Side-chain replacements in a minibinder for an Aegilops tauschii LRR protein

The surface covered by this binder ran from the exposed edge of a beta strand, across a patch of aromatic side chains, to an extended loop. It belonged to the At1g61320/AtMIF1 LRR domain-containing protein of Aegilops tauschii, possibly represented here by just one domain. The structures and binding effects described below were all computed, and none was measured.

The target sequence: SRWPYTSHPHRFDLHASASTYSFSRIWIQMERPKQLTAKFRNLTNVELFGIFPKYDLSWTIFFLEAAPALQNFRLSREGHLCTDYAIKTNVVWKPSKNFKHLNLKLLRMSGFEDEDKVTNYIRLVMKRTVWLKRIELHGENPCNKCDAIDPTSRRPHVDEARRRRIKEKLTHKSSSSVEIIIC

The starting binder, 66 residues long: MRIIPPGTQVDVDEDGDPIYLPGVIVAPDVDLAAPTTLRLDVRHSPDYGLYATDRDTDEVVLYLRR

Computed backbone of the complex, before any changes:
Amino acid sequence: SRWPYTSHPHRFDLHASASTYSFSRIWIQMERPKQLTAKFRNLTNVELFGIFPKYDLSWTIFFLEAAPALQNFRLSREGHLCTDYAIKTNVVWKPSKNFKHLNLKLLRMSGFEDEDKVTNYIRLVMKRTVWLKRIELHGENPCNKCDAIDPTSRRPHVDEARRRRIKEKLTHKSSSSVEIIIC
Amino acid sequence: MRIIPPGTQVDVDEDGDPIYLPGVIVAPDVDLAAPTTLRLDVRHSPDYGLYATDRDTDEVVLYLRR
């Protein structure tokens, strides 16, 4: 179905771009920071679900630029045994060179794994935020389908030595005083 | 920041697969009493590519790529 004023950006209704459109013209949807921040001006909490292990994370930095009032940012990664999401998304976002977010206080990630993609993403968020107070890293989310396949598939808690190594990796050469909690 | 249309390929990765920038198309007449919280499900489909829907209303909020 079609919704010209709620349109899907890559479908047929190219005329619903740049805040106006016409039959014979293409109107470009304006995605300038000012226009986007007007749409998200009151947004203080964002929670993203359905992020599978092969999905890129850097596109989520888009929310930092688009939502200057954002305080809590939560990402639920799906480390599920029950799904075969091997799709490479290849969607990235590079914030402007000097961008800093002034309001983010909490970054929480479930389904955390100590791998370069994830740790590099967290360090990028730390680099681009000024007053980040807390980073919470949690293991896999509960999943009924995974539990049905293998009830013992859940990982035990992260031991203290590994926790310390992760914290050191994240804070290496960083001036951040953020509290990092790993469960 | 430059304005780039949604789903535009901007590069290729080391495997030769296309790399995209996310795009946001928001209806101009959407009620701008903007929410304080968004809970989004990231989804993939043949018809819409990669996108995100509001977890509570199932309305599409973002289109990320084809």

At the start, the binder's backbone from Thr36 to Val42 paired with the target's from Thr44 to Phe49. Binder leucines and valines lay against the target's Trp59, Phe62 and Phe63, all in a helix. At the target's loop, the binder's Tyr20 made backbone hydrogen bonds to Asn90 and Val92, while its Asp13, Asp15 and Asp17 formed salt bridges with Lys88. Every replacement was made in the binder, and each variant was built on and compared with the incumbent, the best design up to that point.

Arginine in place of Leu40 seemed, in the model, to diminish affinity greatly. The leucine had sat in the pairing strand, its backbone bonded to the target's Glu47 and Phe49 and its side chain against Leu48 and Phe63. The variant could not be placed reliably on the target, probably because a long, charged side chain was hard to bury among those nonpolar neighbors.

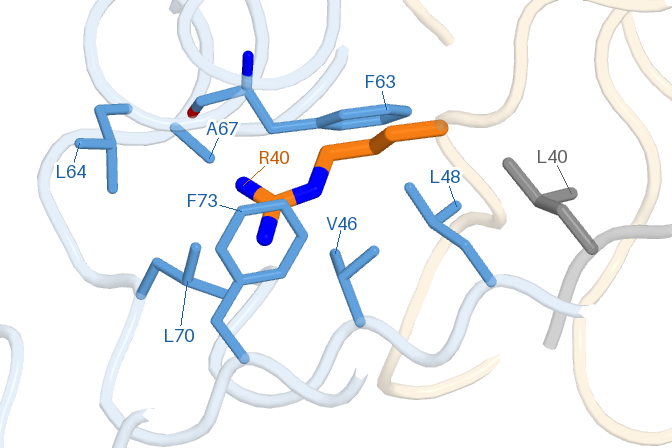
Arginine in place of Leu40, laid onto the incumbent's pose near the target's Val46, Leu48 and Phe63, with the old side chain gray, the new one orange and target residues blue. Dashes in these pictures mark polar contacts in a single prediction; the text follows the consensus of the predictions, so the two can differ.

The variant with methionine in place of Leu64 kept the predicted binding strength of the incumbent. Both side chains, on the binder's last strand, rested against the target's Trp59, suggesting that one flexible hydrophobic group could stand in for the other. The binder moved, gaining contacts such as its Val24 with the target's Trp93 and losing that of its Arg65 with Val91. The starting design stayed the incumbent.

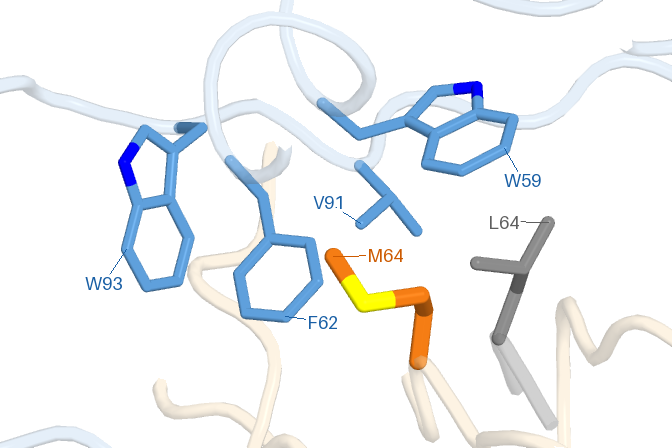
Methionine in place of Leu64, with the target's Trp59, Phe62, Val91 and Trp93.

Isoleucine in place of Arg55, together with lysine in place of Arg65, was predicted to be binding-neutral. The isoleucine leaned on the target's Phe49 as the arginine had, so that loop contact apparently needed no charge. Lys65 gave up the hydrogen bond to the backbone of the target's Thr89 and the contact with Val91. Either these mattered little or other changes offset their loss. The pair was not kept.

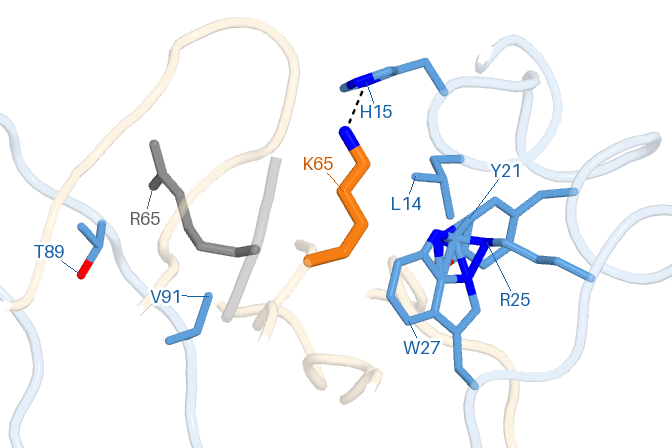
Lysine in place of Arg65, with target residues including Trp27, Thr89 and Val91.

With asparagine in place of Leu40, the computed association with the target was strongly disfavored relative to the incumbent. Again no dependable bound arrangement emerged. Asparagine is neutral and close to leucine in size, so charge and length could not explain both results at this position. The likelier common cause was a polar group where the target's Leu48 and Phe63 had met hydrocarbon.

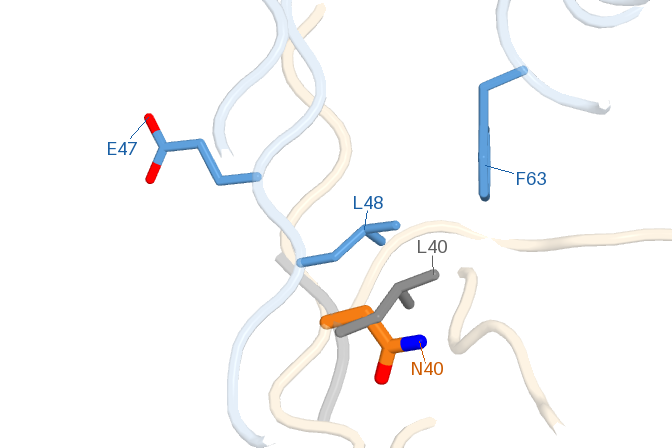
Asparagine in place of Leu40, with the target's Glu47, Leu48 and Phe63.

Leucine in place of Ala27 appeared to leave predicted affinity intact. The alanine, in a loop, had made no lasting contact. The longer leucine reached the target's Ile26, and the binder's Tyr48 met the target's Phe23 as the complex rearranged. These additions outside the main patch apparently counted for little, and the incumbent stood.

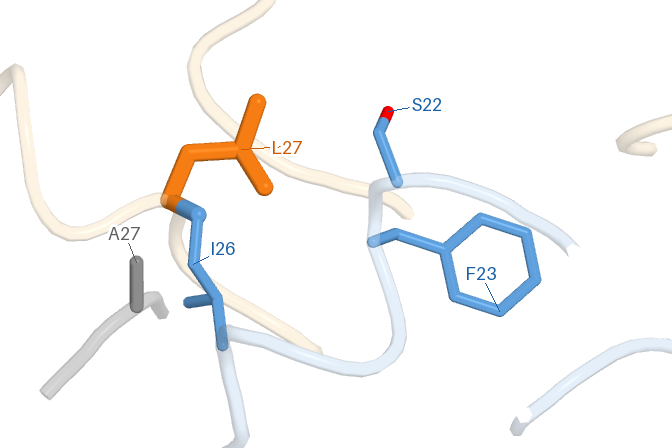
Leucine in place of Ala27, with the old binder laid onto the new pose beside the target's Ser22, Phe23 and Ile26.

The interaction made by the variant with isoleucine in place of Pro6 was modelled as about equal to the incumbent's. The proline, in the binder's opening loop, had not engaged the target, and the isoleucine only grazed the target's Arg25 and Trp27. So glancing a contact probably buried little surface, and the replacement was left behind.

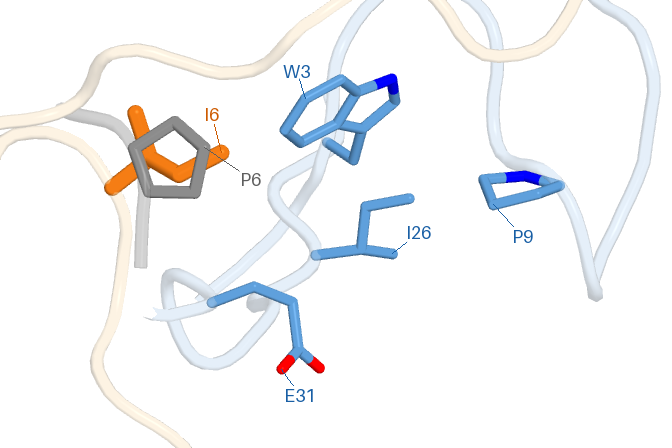
Isoleucine in place of Pro6, with the target's Trp3, Pro9, Ile26 and Glu31.

Asparagine in place of Leu38, combined with arginine in place of Tyr48, severely hindered predicted binding. Leu38 had lain against the target's Leu43 and hydrogen-bonded through its backbone to Asn45 and Glu47, whereas the binder's Tyr48 had no regular partner on the target. The model settled on no trustworthy complex. A polar side chain in the pairing strand was the natural suspect, but losing the tyrosine could also have disturbed the binder's fold.

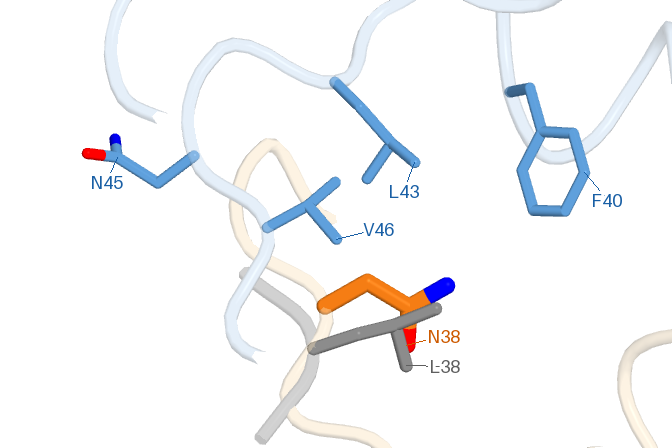
Asparagine in place of Leu38, with the target's Phe40, Leu43, Asn45 and Val46.

For the binder carrying valine in place of Ile4 and alanine in place of Pro28, the predicted association was on par with the incumbent. Neither original loop residue had held on to the target. Val4 now met the target's Trp27 and Ile28, while Ala28 remained free. Elsewhere the binder's Arg65 settled against the target's Thr89 and its Leu32 left Lys39. With no net benefit, neither replacement was carried forward.

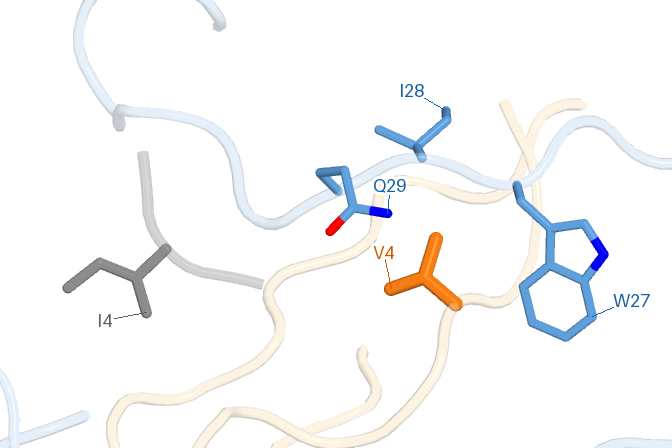
Valine in place of Ile4, with the old binder laid onto the new pose beside the target's Trp27, Ile28 and Gln29.

Proline in place of both Arg55 and Leu64 was predicted to diminish affinity sharply. The original residues had touched the target's Phe49 and Trp59, respectively, and the variant had no credible docked position. Proline lacks a backbone amide hydrogen and fits poorly within strands, so it may have disrupted the strand at position 64. The loop proline could have contributed too.

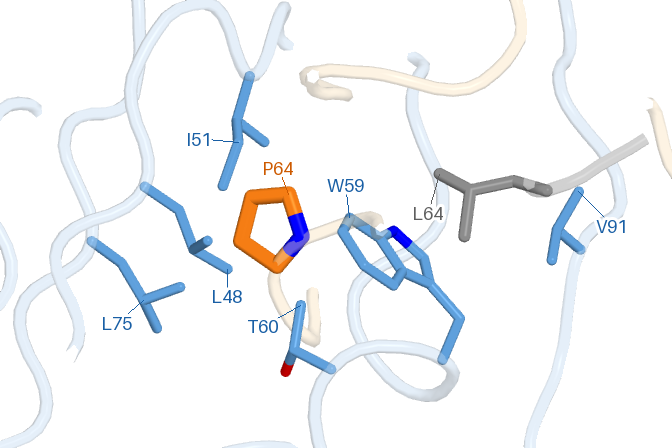
Proline in place of Leu64, laid onto the incumbent's pose near the target's Ile51, Trp59 and Val91.

The variant with arginine in place of Leu62 lost much of its computed strength against the incumbent. Leu62, on the last strand, had rested on the target's Phe63, but the arginine found no stable partner. The displaced binder also lost the contact of its Arg65 with the target's Val91, though its Ala34 reached Arg41. The aromatic patch seemed to prefer a nonpolar side chain here.

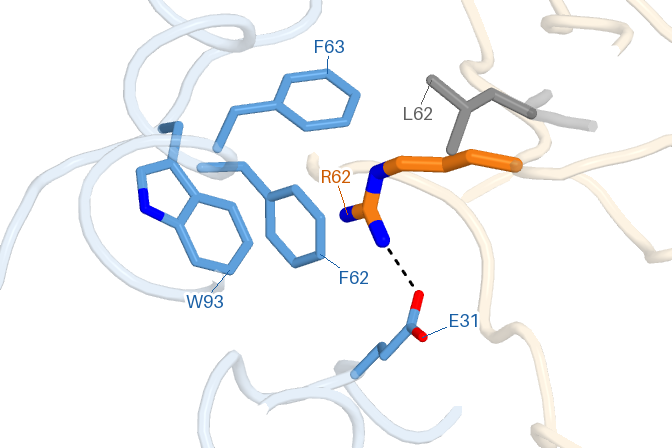
Arginine in place of Leu62, with the target's Glu31, Phe62, Phe63 and Trp93.

Leucine in place of Ile3, along with alanine in place of Val24, was binding-neutral in the prediction. Ile3 had just brushed the target's Gln29, and the leucine lay against Trp27. At position 24, the shorter alanine lost touch with the target's Phe62 and only skimmed Leu36. The binder's Leu62 now reached Phe62, perhaps compensating. The starting design remained the incumbent.

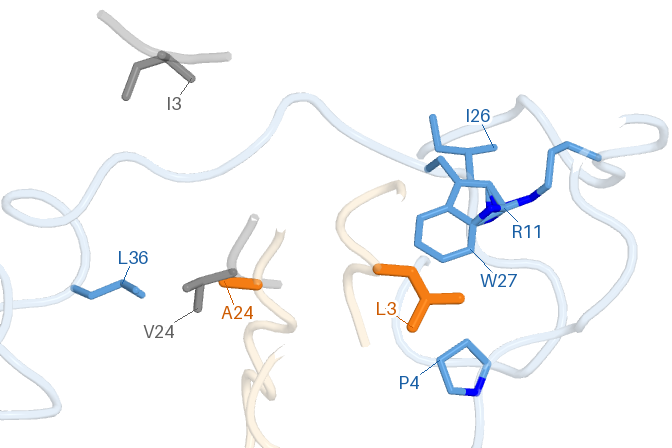
Leucine in place of Ile3 and alanine in place of Val24, with the old binder laid onto the new pose near the target's Ile26, Trp27 and Leu36.

With isoleucine in place of Leu64 and proline in place of Arg66, the modelled association was favored over the incumbent. Ile64 kept the contact with the target's Trp59, and the terminal proline lightly touched Val91, where the arginine had made no persistent contact. The binder's Val24, Leu32 and Leu62 gained the target's Trp93, Ala38 and Phe62, respectively, while its Arg65 left Val91. Isoleucine's branched side chain suits strands and may have steadied this one, but neither replacement was tested alone. This variant became the incumbent.

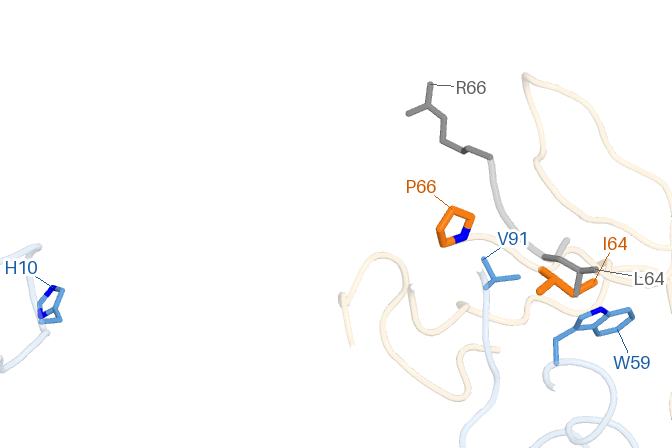
Isoleucine in place of Leu64 and proline in place of Arg66, with the target's His10, Trp59 and Val91.

Serine in place of Ala33 seemed to leave computed affinity unchanged. Both loop residues hydrogen-bonded to the target's Asn42 through the backbone, which plausibly made the side chain unimportant. The binder's Ile19 picked up the target's Val91, but the serine was not retained.

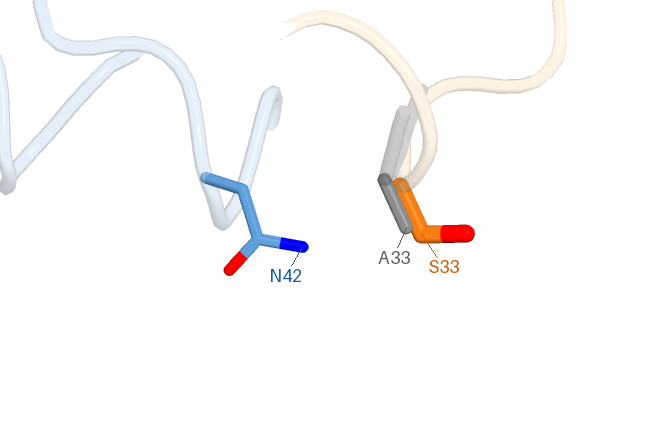
Serine in place of Ala33, with the old binder laid onto the new pose beside the target's Asn42.

The variant with isoleucine in place of Val24 and lysine in place of Ile64 lost a great deal of predicted strength. Ile24 preserved the valine's contacts with the target's Phe62 and Trp93, but Lys64 abandoned Trp59 for Val91. As the binder shifted, its Asp13 and Asp15 lost their salt bridges to the target's Lys88, and Asp13 its hydrogen bond to Asn90. The charged lysine looked the likelier cause, although the pairing left that unproven.

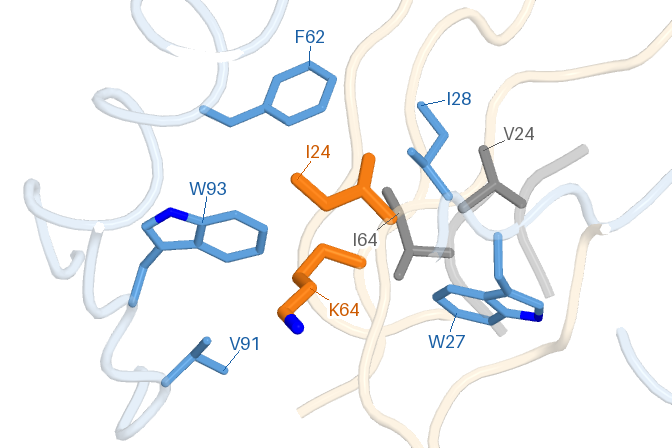
Isoleucine in place of Val24 and lysine in place of Ile64, with the old binder laid onto the new pose near the target's Phe62, Val91 and Trp93.

For this binder, glutamine in place of Leu62 greatly hindered modelled binding. The glutamine still touched the target's Phe62 and Phe63 and even added Trp59. Farther away, the binder's Leu32 lost the target's Ala38 and Phe40, and its Ala33 lost the bond to Asn42. As with arginine, polarity was the probable trouble: an amide can fit among aromatic rings without recovering the hydrogen bonds it had with water.

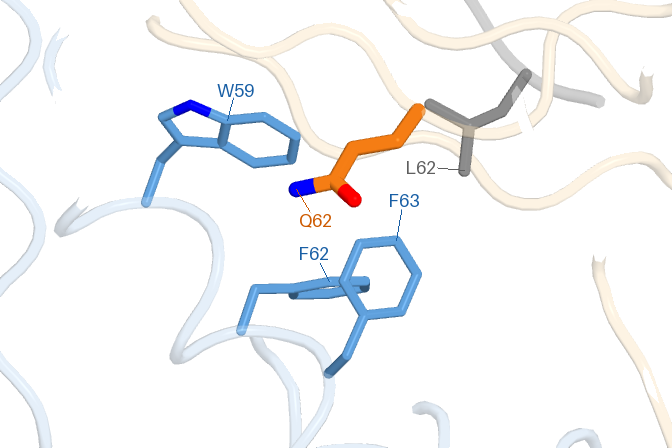
Glutamine in place of Leu62, with the old binder laid onto the new pose beside the target's Trp59, Phe62 and Phe63.

For the binder carrying serine in place of Arg2, the predicted association was favored over the incumbent. Neither residue, near the start of the chain, made a sustained contact with the target, so local contacts did not explain the gain. The effect may have been indirect, since the binder repositioned, bringing its Ile19 against the target's Val91 and its Leu62 against Trp59. The serine was kept.

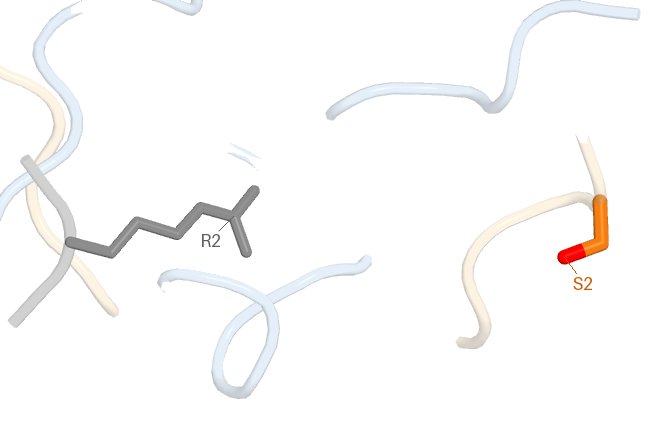
Serine in place of Arg2, with the old binder laid onto the new pose and no target residue near enough to draw.

That variant, carrying Ser2, Ile64 and Pro66, was the best overall. It had a confidently modelled interface and was predicted to bind far better than the starting design.

The final binder: MSIIPPGTQVDVDEDGDPIYLPGVIVAPDVDLAAPTTLRLDVRHSPDYGLYATDRDTDEVVLYIRP

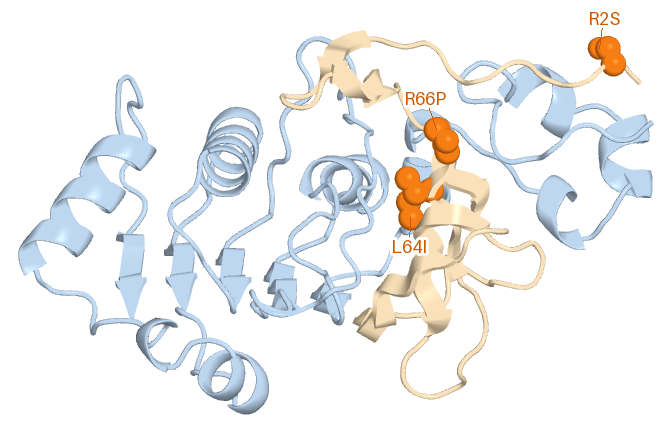
The whole final complex, with the target pale blue, the binder pale orange and the side chains that differ from the start as orange spheres.

The predictions favored a binder that paired with the target's Thr44 to Phe49 and covered the neighboring nonpolar surface with hydrophobic side chains. The clearest needs were at binder position 40, with leucine against the target's Leu48 and Phe63, and position 62, with leucine against Trp59, Phe62 and Phe63. Position 64 took leucine, methionine or isoleucine against the target's Trp59, and leucine at 38 appeared worth keeping, on less direct evidence. The best design also retained the backbone bonds of its Tyr20 and the aspartates facing the target's Lys88, though none of these residues was ever replaced.

The predictions argued against polar or charged side chains at binder positions 40 and 62 and, from paired replacements only, against asparagine at 38 and lysine or proline at 64. They gave little reward for extra hydrophobic contacts from the binder's outlying loops, and favored keeping the target's aromatic patch under a nonpolar cover.